# Shaping an antibody against a DUF3562 domain-containing protein

The starting design is an antibody Fv whose heavy chain (HC) and light chain (LC) sit against a largely helical surface of a DUF3562 domain-containing protein. Nothing here is measured: all structures and binding effects are computed predictions.

Target sequence: MADRAREDEAIHGVVERLTDDLSATRSPAEVEAAVAKAHASFTGRPVREFVPVLVERKARALLSDSRAGQ

Starting design: VH: QVQLQESGPGLVKPSETLSLTCTVSGYSISSGGELGWIRQPPGKGLEWIGSIVYLLETYYNPSLKTRVTISVDTSKNQFSLKLSSVTAADTAVYYCARIPFIRRGGRYYSPRGFDIWGQGTMVTVSS VL: QSALTQPPSASGSPGQSVTISCTGTSSDGRNLNYVSWYQQHPGKAPKLMIYEDSKRPSGVPDRFSGSKSGNTASLTVSGLQAEDEADYYCSSESGKMAPVFGGGTKLTVL

Here is the predicted structure of the unmutated complex.
């Protein structure tokens, strides 16, 4: 219970940081969608402590790839 | 106190598989962080091969992805590199290295810098 | 090219300052991300000197400083000493979740 709440808070922090960092090129809705997609890709992983670190990296890559395709 | 040490054959024949092991001491692979392989051909620059975050994710350099496998043996606290179908272009010094996960302000983040490196091991691909 | 561009060489006299540049080649104009700098003496492993654009690991003297503006990062070595003669590599994380290294700069202390 506390671990889920801590993970959810960390994921909320990821959304906030990426929204701020990418505000010139991405909407908050796009950031939320990318973070949710990245977070879902770690569903069922037995080690959770570092999932938010990887979610942030993966979401940033997802948001960059759609722009960097040129 | 944390140390990384590469080991494996120094000579590999063309078309065979290069296989290296990094032994990690003073740090458990299961404690987090990103563990990577980087190579440097003689007289040339650094090239990232791939990294693993144990039980979470593995990342490979797209130019090598079809030939590379990185794996972990937690019982020995080691991680390994296999690079298949080698040619002379794969002759290099091979390093293992770590990117830490750092706790700051109640959260973990990754500074994306390799803070600890092994000493390197030379692998020559030759007939 | 999506590589990081560094000058192949740089030089300075003892006590002076030298600056080494690292420029991204991203076609979308995105800034460099999480720049690190590594020092490598001959026959030795690279050593992390700067991370997160401008931060120094413990034990790295403050005469090594990093900065970043837009698509260019800089490493400045002040108060040059003979032991600073080495190869220097920048790195950044590409938009494809891959560390990318610059081609390296050989720093000569004259």
């Amino acid at each position: 219970m506390a671990d889920r709440a801590r993970e959810d808070e960390a994921i909320h922090g990821v959304v906030e940081r990426l929204t701020d960092d990418l505000s010139a090129t991405r909407s908050p809705a796009e950031v939320e969608a990318a973070v949710a997609k990245a977070h879902a890709s770690f569903t069922g992983r037995p080690v959770r402590e570092f999932v938010p670190v990887l979610v942030e990296r993966k979401a940033r890559a997802l948001l960059s790839d759609s722009r960097a395709g040129q | 106190q944390v140390q990384l040490q590469e080991s494996g054959p120094g000579l590999v024949k063309p078309s065979e598989t290069l296989s290296l092991t990094c032994t990690v001491s003073g740090y458990s692979i299961s404690s987090g962080g990103e563990l990577g392989w980087i190579r440097q051909p003689p007289g040339k620059g650094l090239e990232w091969i791939g990294s693993i975050v144990y039980l979470l994710e593995t990342y490979y350099n797209p130019s090598l992805k079809t030939r590379v496998t990185i794996s972990v043996d937690t019982s020995k606290n080691q991680f390994s590199l296999k690079l298949s179908s080698v040619t002379a272009a794969d002759t290099a010094v091979y390093y293992c290295a770590r990117i830490p996960f750092i706790r700051r302000g109640g959260r973990y983040y990754s500074p994306r810098g390799f803070d600890i490196w092994g000493q390197g091991t030379m692998v020559t691909v030759s007939s | 090219q999506s590589a990081l561009t560094q000058p192949p060489s740089a030089s300075g006299s003892p006590g002076q300052s030298v600056t080494i540049s690292c420029t991204g080649t991203s076609s979308d104009g995105r800034n460099l991300n999480y720049v690190s700098w590594y020092q490598q003496h001959p026959g030795k492993a690279p050593k992390l000197m700067i991370y997160e654009d401008s931060k120094r690991p413990s034990g790295v003297p403050d005469r090594f400083s990093g900065s970043k503006s837009g698509n260019t990062a800089s490493l400045t070595v002040s108060g040059l000493q003979a032991e600073d003669e080495a190869d220097y590599y920048c790195s950044s994380e590409s938009g494809k979740m891959a560390p990318v290294f610059g081609g390296g700069t050989k720093l000569t202390v004259l």

Numbering runs sequentially along each chain, without an antibody numbering scheme. Binder residues carry HC or LC; unlabelled residues are the target's.

HC V53, L55, L56, F101 and Y108 cover a hydrophobic patch of V47, F50, V53 and L54. HC E34 and LC E93 form salt bridges with R57, and LC R30 lies near S64 and R67. Each trial mutates the template, the best design so far, and is compared with it.

## Trial 1

Does HC L56M diminish binding?

Prediction: No; it enhances it. In CDR-H2, methionine keeps leucine's backbone hydrogen bond to R45 and its packing on R45, F50 and L54, and also reaches V47. Its flexible chain probably fits the patch better, although HC E57 loses a salt bridge to R45. The mutation joins the template.

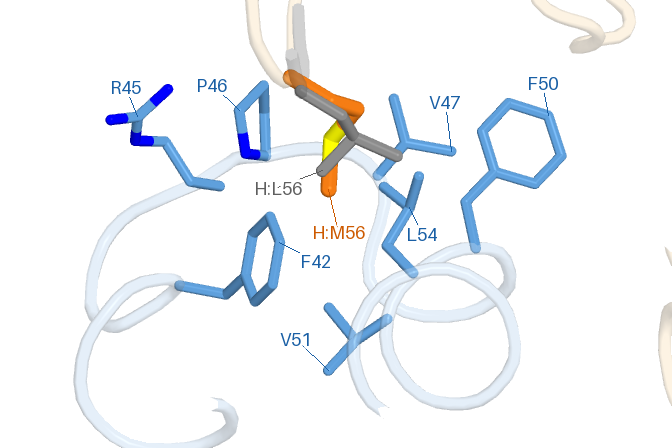
HC L56M near R45, V47, F50 and L54, with the old side chain gray, the new one orange and target residues blue. Throughout, dashed lines are the polar contacts of just the one model drawn; some don't hold up in repeat predictions, and the text doesn't count them.

## Trial 2

Pick the word for binding with LC R30G: stronger or weaker?

Prediction: Neither; about equal. Glycine gives up this CDR-L1 arginine's packing on S64 and D65, but also removes a positive charge near R67. The effects may cancel, and the template stands.

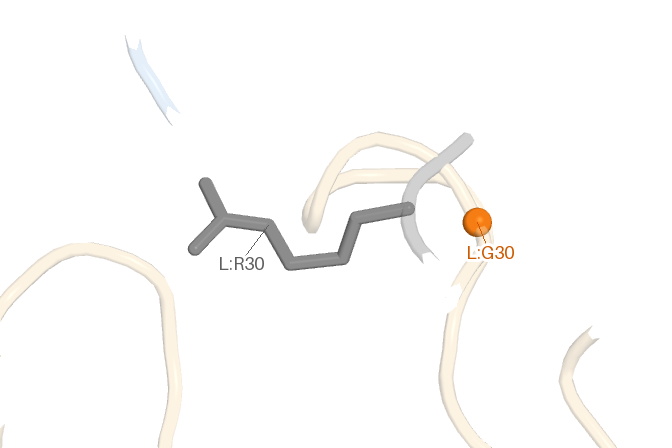
LC R30G, with the old binder overlaid on the new pose.

## Trial 3

Does LC L32I make a better or a worse binder?

Prediction: Neither; it stays comparable. Neither isomer holds a steady target contact from this CDR-L1 position, so leucine stays.

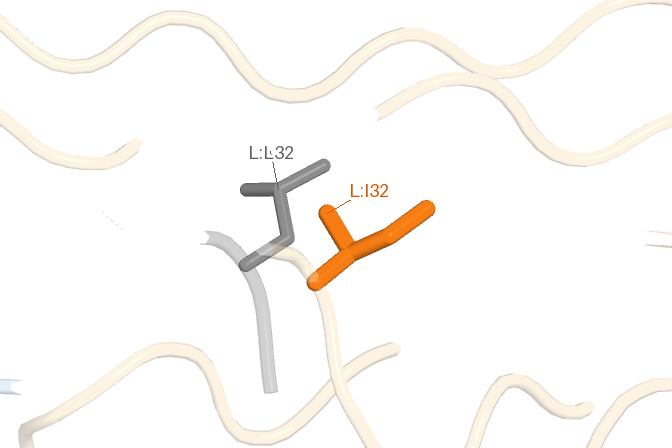
LC L32I, with no target residue near enough to draw.

## Trial 4

What does HC S30E/F101L mean for binding?

Prediction: Decline. In CDR-H3, leucine touches E49 and F50 but loses phenylalanine's hold on V53 and L54. In CDR-H1, serine grazes F50, while glutamate makes no steady contact. The pose shifts. Losing the ring is a plausible cause, but the two effects cannot be separated. Both mutations are dropped.

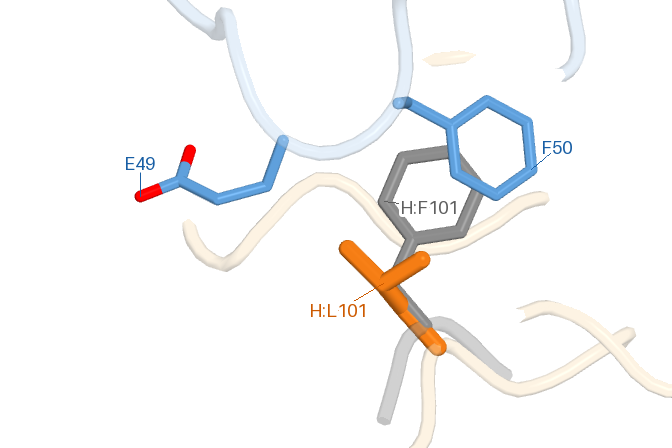
HC F101L near E49 and F50, with the old binder overlaid on the new pose.

## Trial 5

Weaker or stronger: the binder with HC S30A?

Prediction: Neither. Alanine, like serine, only grazes F50, suggesting that the hydroxyl adds little. The template is unchanged.

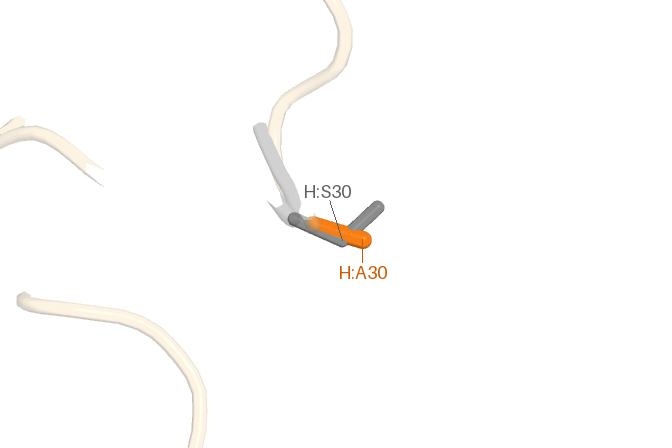
HC S30A, with no target residue close enough to show.

## Trial 6

Is binding diminished with HC R107W?

Prediction: No; it is about the same. Tryptophan removes a CDR-H3 positive charge near R17 and packs on R6, E7, A10, E49 and P52. The contacts do not explain why this brings no gain. Arginine stays.

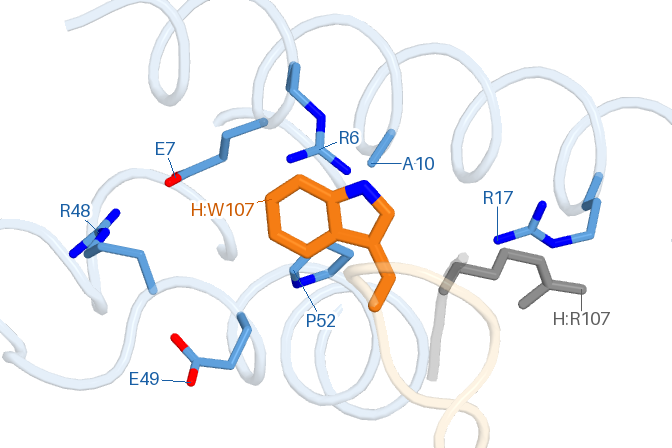
HC R107W among R6, E7, A10, R17, E49 and P52.

## Trial 7

Which word fits binding with HC Y108D: stronger or weaker?

Prediction: Weaker. This CDR-H3 tyrosine covers E49, F50 and V53, whereas aspartate reaches only F50. A short, negative side chain probably suits neither the hydrophobic patch nor the acidic E49. The template keeps tyrosine.

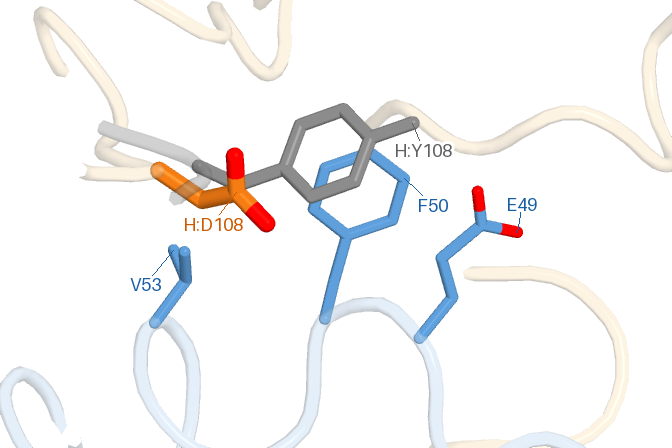
HC Y108D beside E49, F50 and V53.

## Trial 8

Is the binder better or worse with LC Y34R/E93D?

Prediction: Neither; it remains comparable. In CDR-L1, arginine trades tyrosine's hydrogen bond and packing with R60 for a nearby like charge. In CDR-L3, the shorter aspartate loses the salt bridge to R57. Both look costly, so the contacts leave this outcome unexplained. Neither is kept.

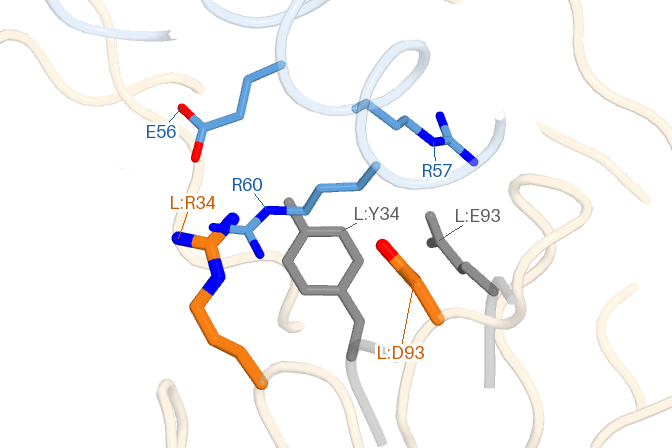
LC Y34R/E93D near E56, R57 and R60.

## Trial 9

What is the binding consequence of HC S110A?

Prediction: None. Either small side chain just brushes V53 from CDR-H3, so probably little is at stake. Serine remains.

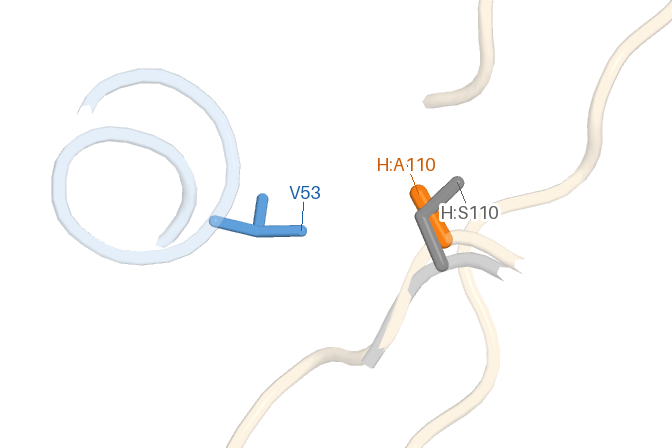
HC S110A next to V53.

## Trial 10

Weaker or stronger with LC N33S?

Prediction: Neither. Asparagine in CDR-L1 packs on R60, while the shorter serine only skims R60 and S64. That packing seems dispensable, and the template stands.

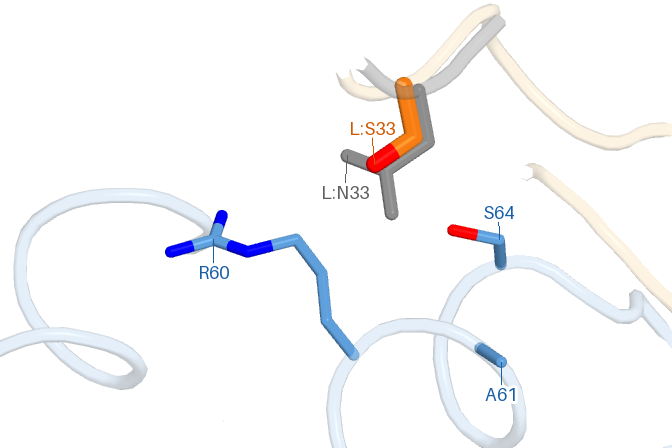
LC N33S near R60, A61 and S64.

## Trial 11

Does binding diminish with LC Y34S?

Prediction: No; it holds about level. Serine loses tyrosine's hydrogen bond and packing with R60. Together with trial 8, this suggests that the ring is not essential. The mutation is not adopted.

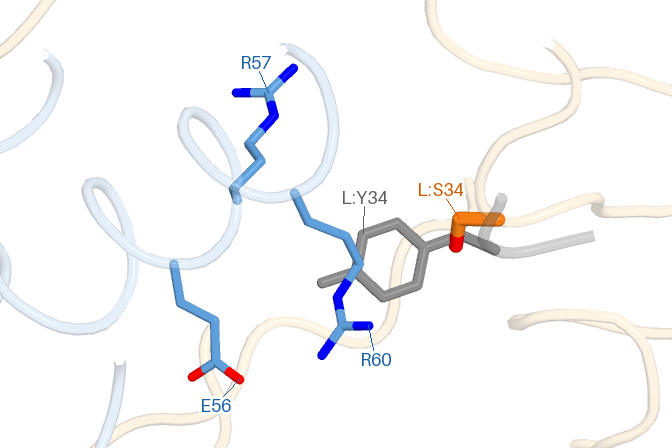
LC Y34S near E56, R57 and R60.

## Trial 12

Choose a word for binding with HC F101W: stronger or weaker?

Prediction: Neither; about equal. Tryptophan covers F50, V53 and L54 just as phenylalanine does. The patch apparently accepts a larger aromatic ring without rewarding it, so phenylalanine stays.

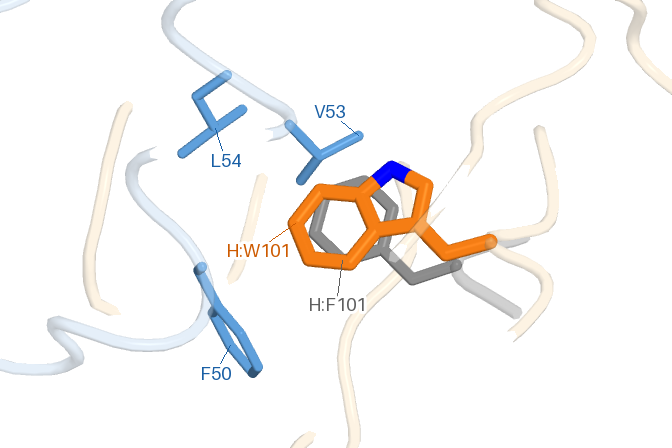
HC F101W against F50, V53 and L54.

## Trial 13

Would you judge the LC N31Q binder better or worse?

Prediction: Neither; it is comparable. Asparagine in CDR-L1 grazes T25 and S64, and the longer glutamine grazes L22 and S64. Such faint contacts probably matter little. Asparagine is retained.

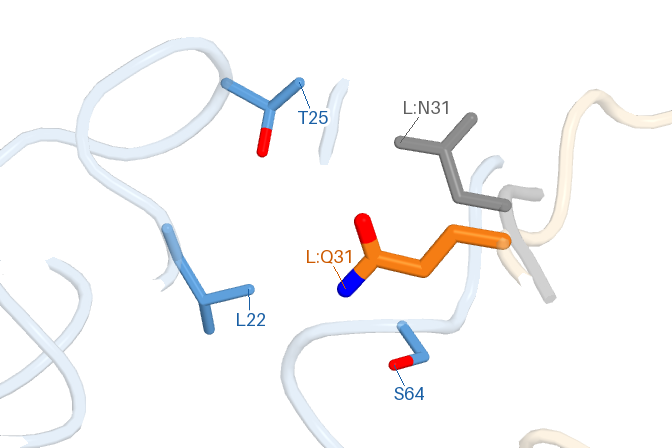
LC N31Q near L22, T25 and S64.

## Trial 14

Sum up the effect of LC N33R on binding.

Prediction: None. Arginine makes only glancing contact with R60, where asparagine packs. As in trial 10, the position appears tolerant, and the template is unchanged.

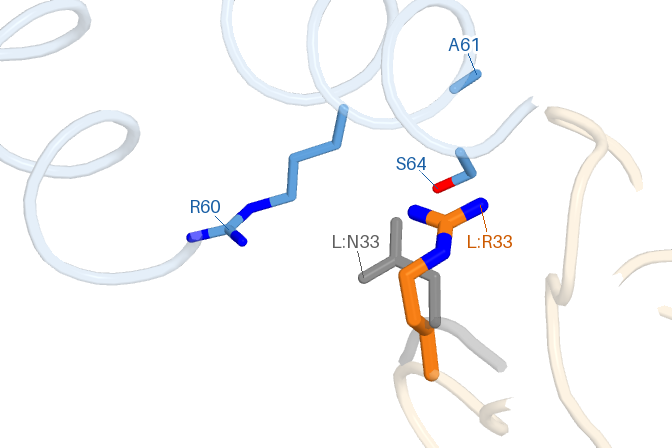
LC N33R near R60, A61 and S64.

## Trial 15

Weaker or stronger: the binder with HC F101K/LC K96Y?

Prediction: Much weaker. Lysine keeps contact with F50 but loses V53 and L54, and the pose shifts. LC position 96, in CDR-L3, has no steady target contact before or after. A charge replacing the ring on the hydrophobic patch is the likelier cause, though neither mutation is tested alone. Both are discarded.

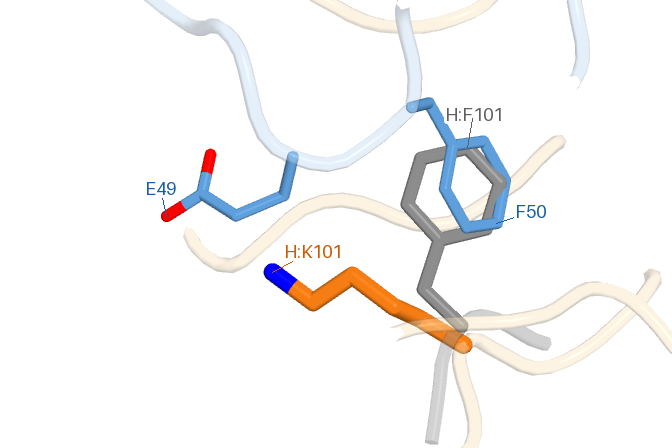
HC F101K near E49 and F50, with the old binder overlaid on the new pose.

## Trial 16

Is binding diminished in the LC D28W/G29V variant?

Prediction: No; it is enhanced. In CDR-L1, aspartate has a backbone hydrogen bond with S66, which glycine merely brushes. Now tryptophan packs on S64 and valine on R67, while LC R30 exchanges its packing on S64 for R26. Added nonpolar bulk may seat the loop better, but neither mutation can take the credit alone. Both join the template.

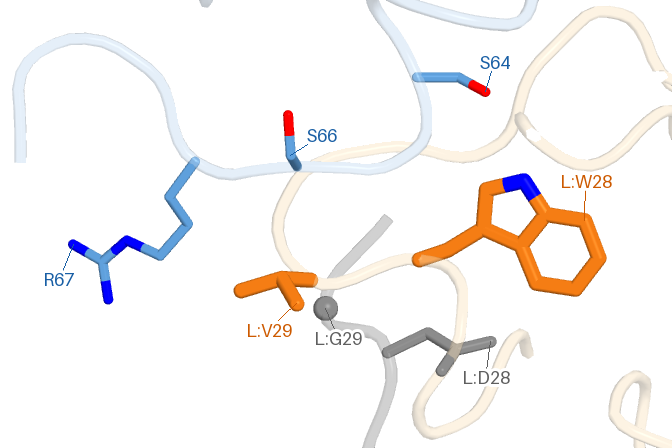
LC D28W/G29V beside S64, S66 and R67.

## Trial 17

Pick the word for binding with HC Y59R: stronger or weaker?

Prediction: Stronger. In CDR-H2, arginine keeps tyrosine's packing on R57 but replaces a hydrogen bond with a like charge, which would normally repel. However, HC E57 gains a salt bridge to the target's R57, and LC K96 now packs on D65. These gains may outweigh both the repulsion and HC M56's lost backbone hydrogen bond to R45. The mutation enters the template.

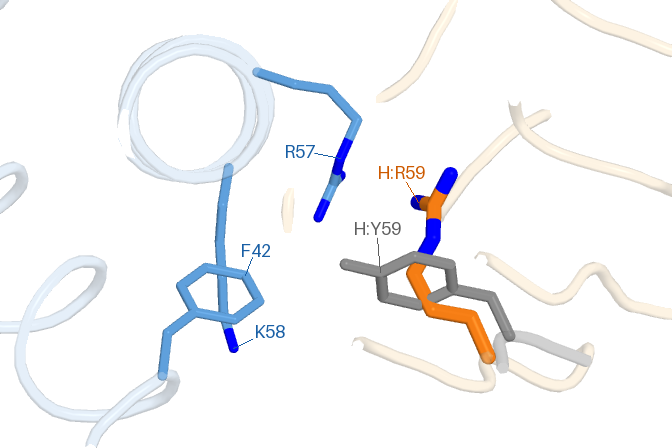
HC Y59R near F42, R57 and K58.

## Trial 18

Does HC Y108F/LC S94G give a better or a worse binder?

Prediction: Neither; it stays comparable. Phenylalanine preserves the packing on E49, F50 and V53, suggesting that the ring matters more than the hydroxyl. In CDR-L3, glycine loses serine's hydrogen bond to D65, and LC G95 and K96 lose their backbone bonds to it too. A new salt bridge from HC R103 to E49 may compensate. Neither mutation is kept.

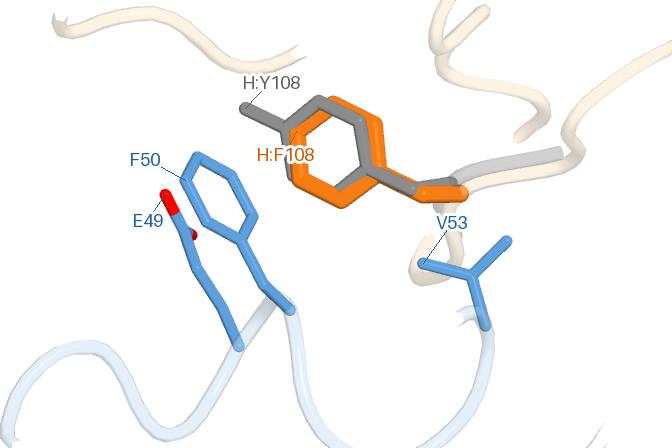
HC Y108F against E49, F50 and V53.

## What this target wants

The best design carries HC L56M/Y59R and LC D28W/G29V. It is predicted to bind far better than the start, with a confidently modelled interface.

Final design: VH: QVQLQESGPGLVKPSETLSLTCTVSGYSISSGGELGWIRQPPGKGLEWIGSIVYLMETRYNPSLKTRVTISVDTSKNQFSLKLSSVTAADTAVYYCARIPFIRRGGRYYSPRGFDIWGQGTMVTVSS VL: QSALTQPPSASGSPGQSVTISCTGTSSWVRNLNYVSWYQQHPGKAPKLMIYEDSKRPSGVPDRFSGSKSGNTASLTVSGLQAEDEADYYCSSESGKMAPVFGGGTKLTVL

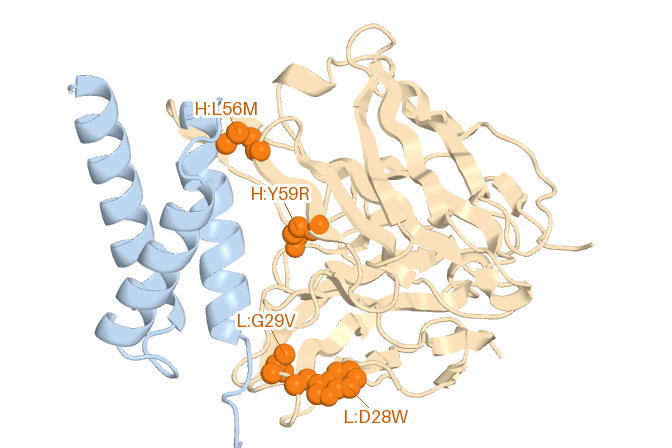
The final complex, with the target pale blue, the binder pale orange and side chains that differ from the start as orange spheres.

The predictions favor nonpolar cover over V47, F50, V53 and L54: methionine at HC 56 and aromatic rings at HC 101 and 108. Around the target's R57, they favor arginine at HC 59, with HC E57 and LC E93 supplying salt bridges. Near S64 to R67, they favor tryptophan and valine together at LC 28 and 29. LC 30 to 34 appear tolerant of the substitutions tried.

The main thing to avoid is replacing the ring at HC 101 or 108 with a smaller or charged side chain. Every variant that does so is predicted to bind worse, although those at HC 101 also carry a second mutation.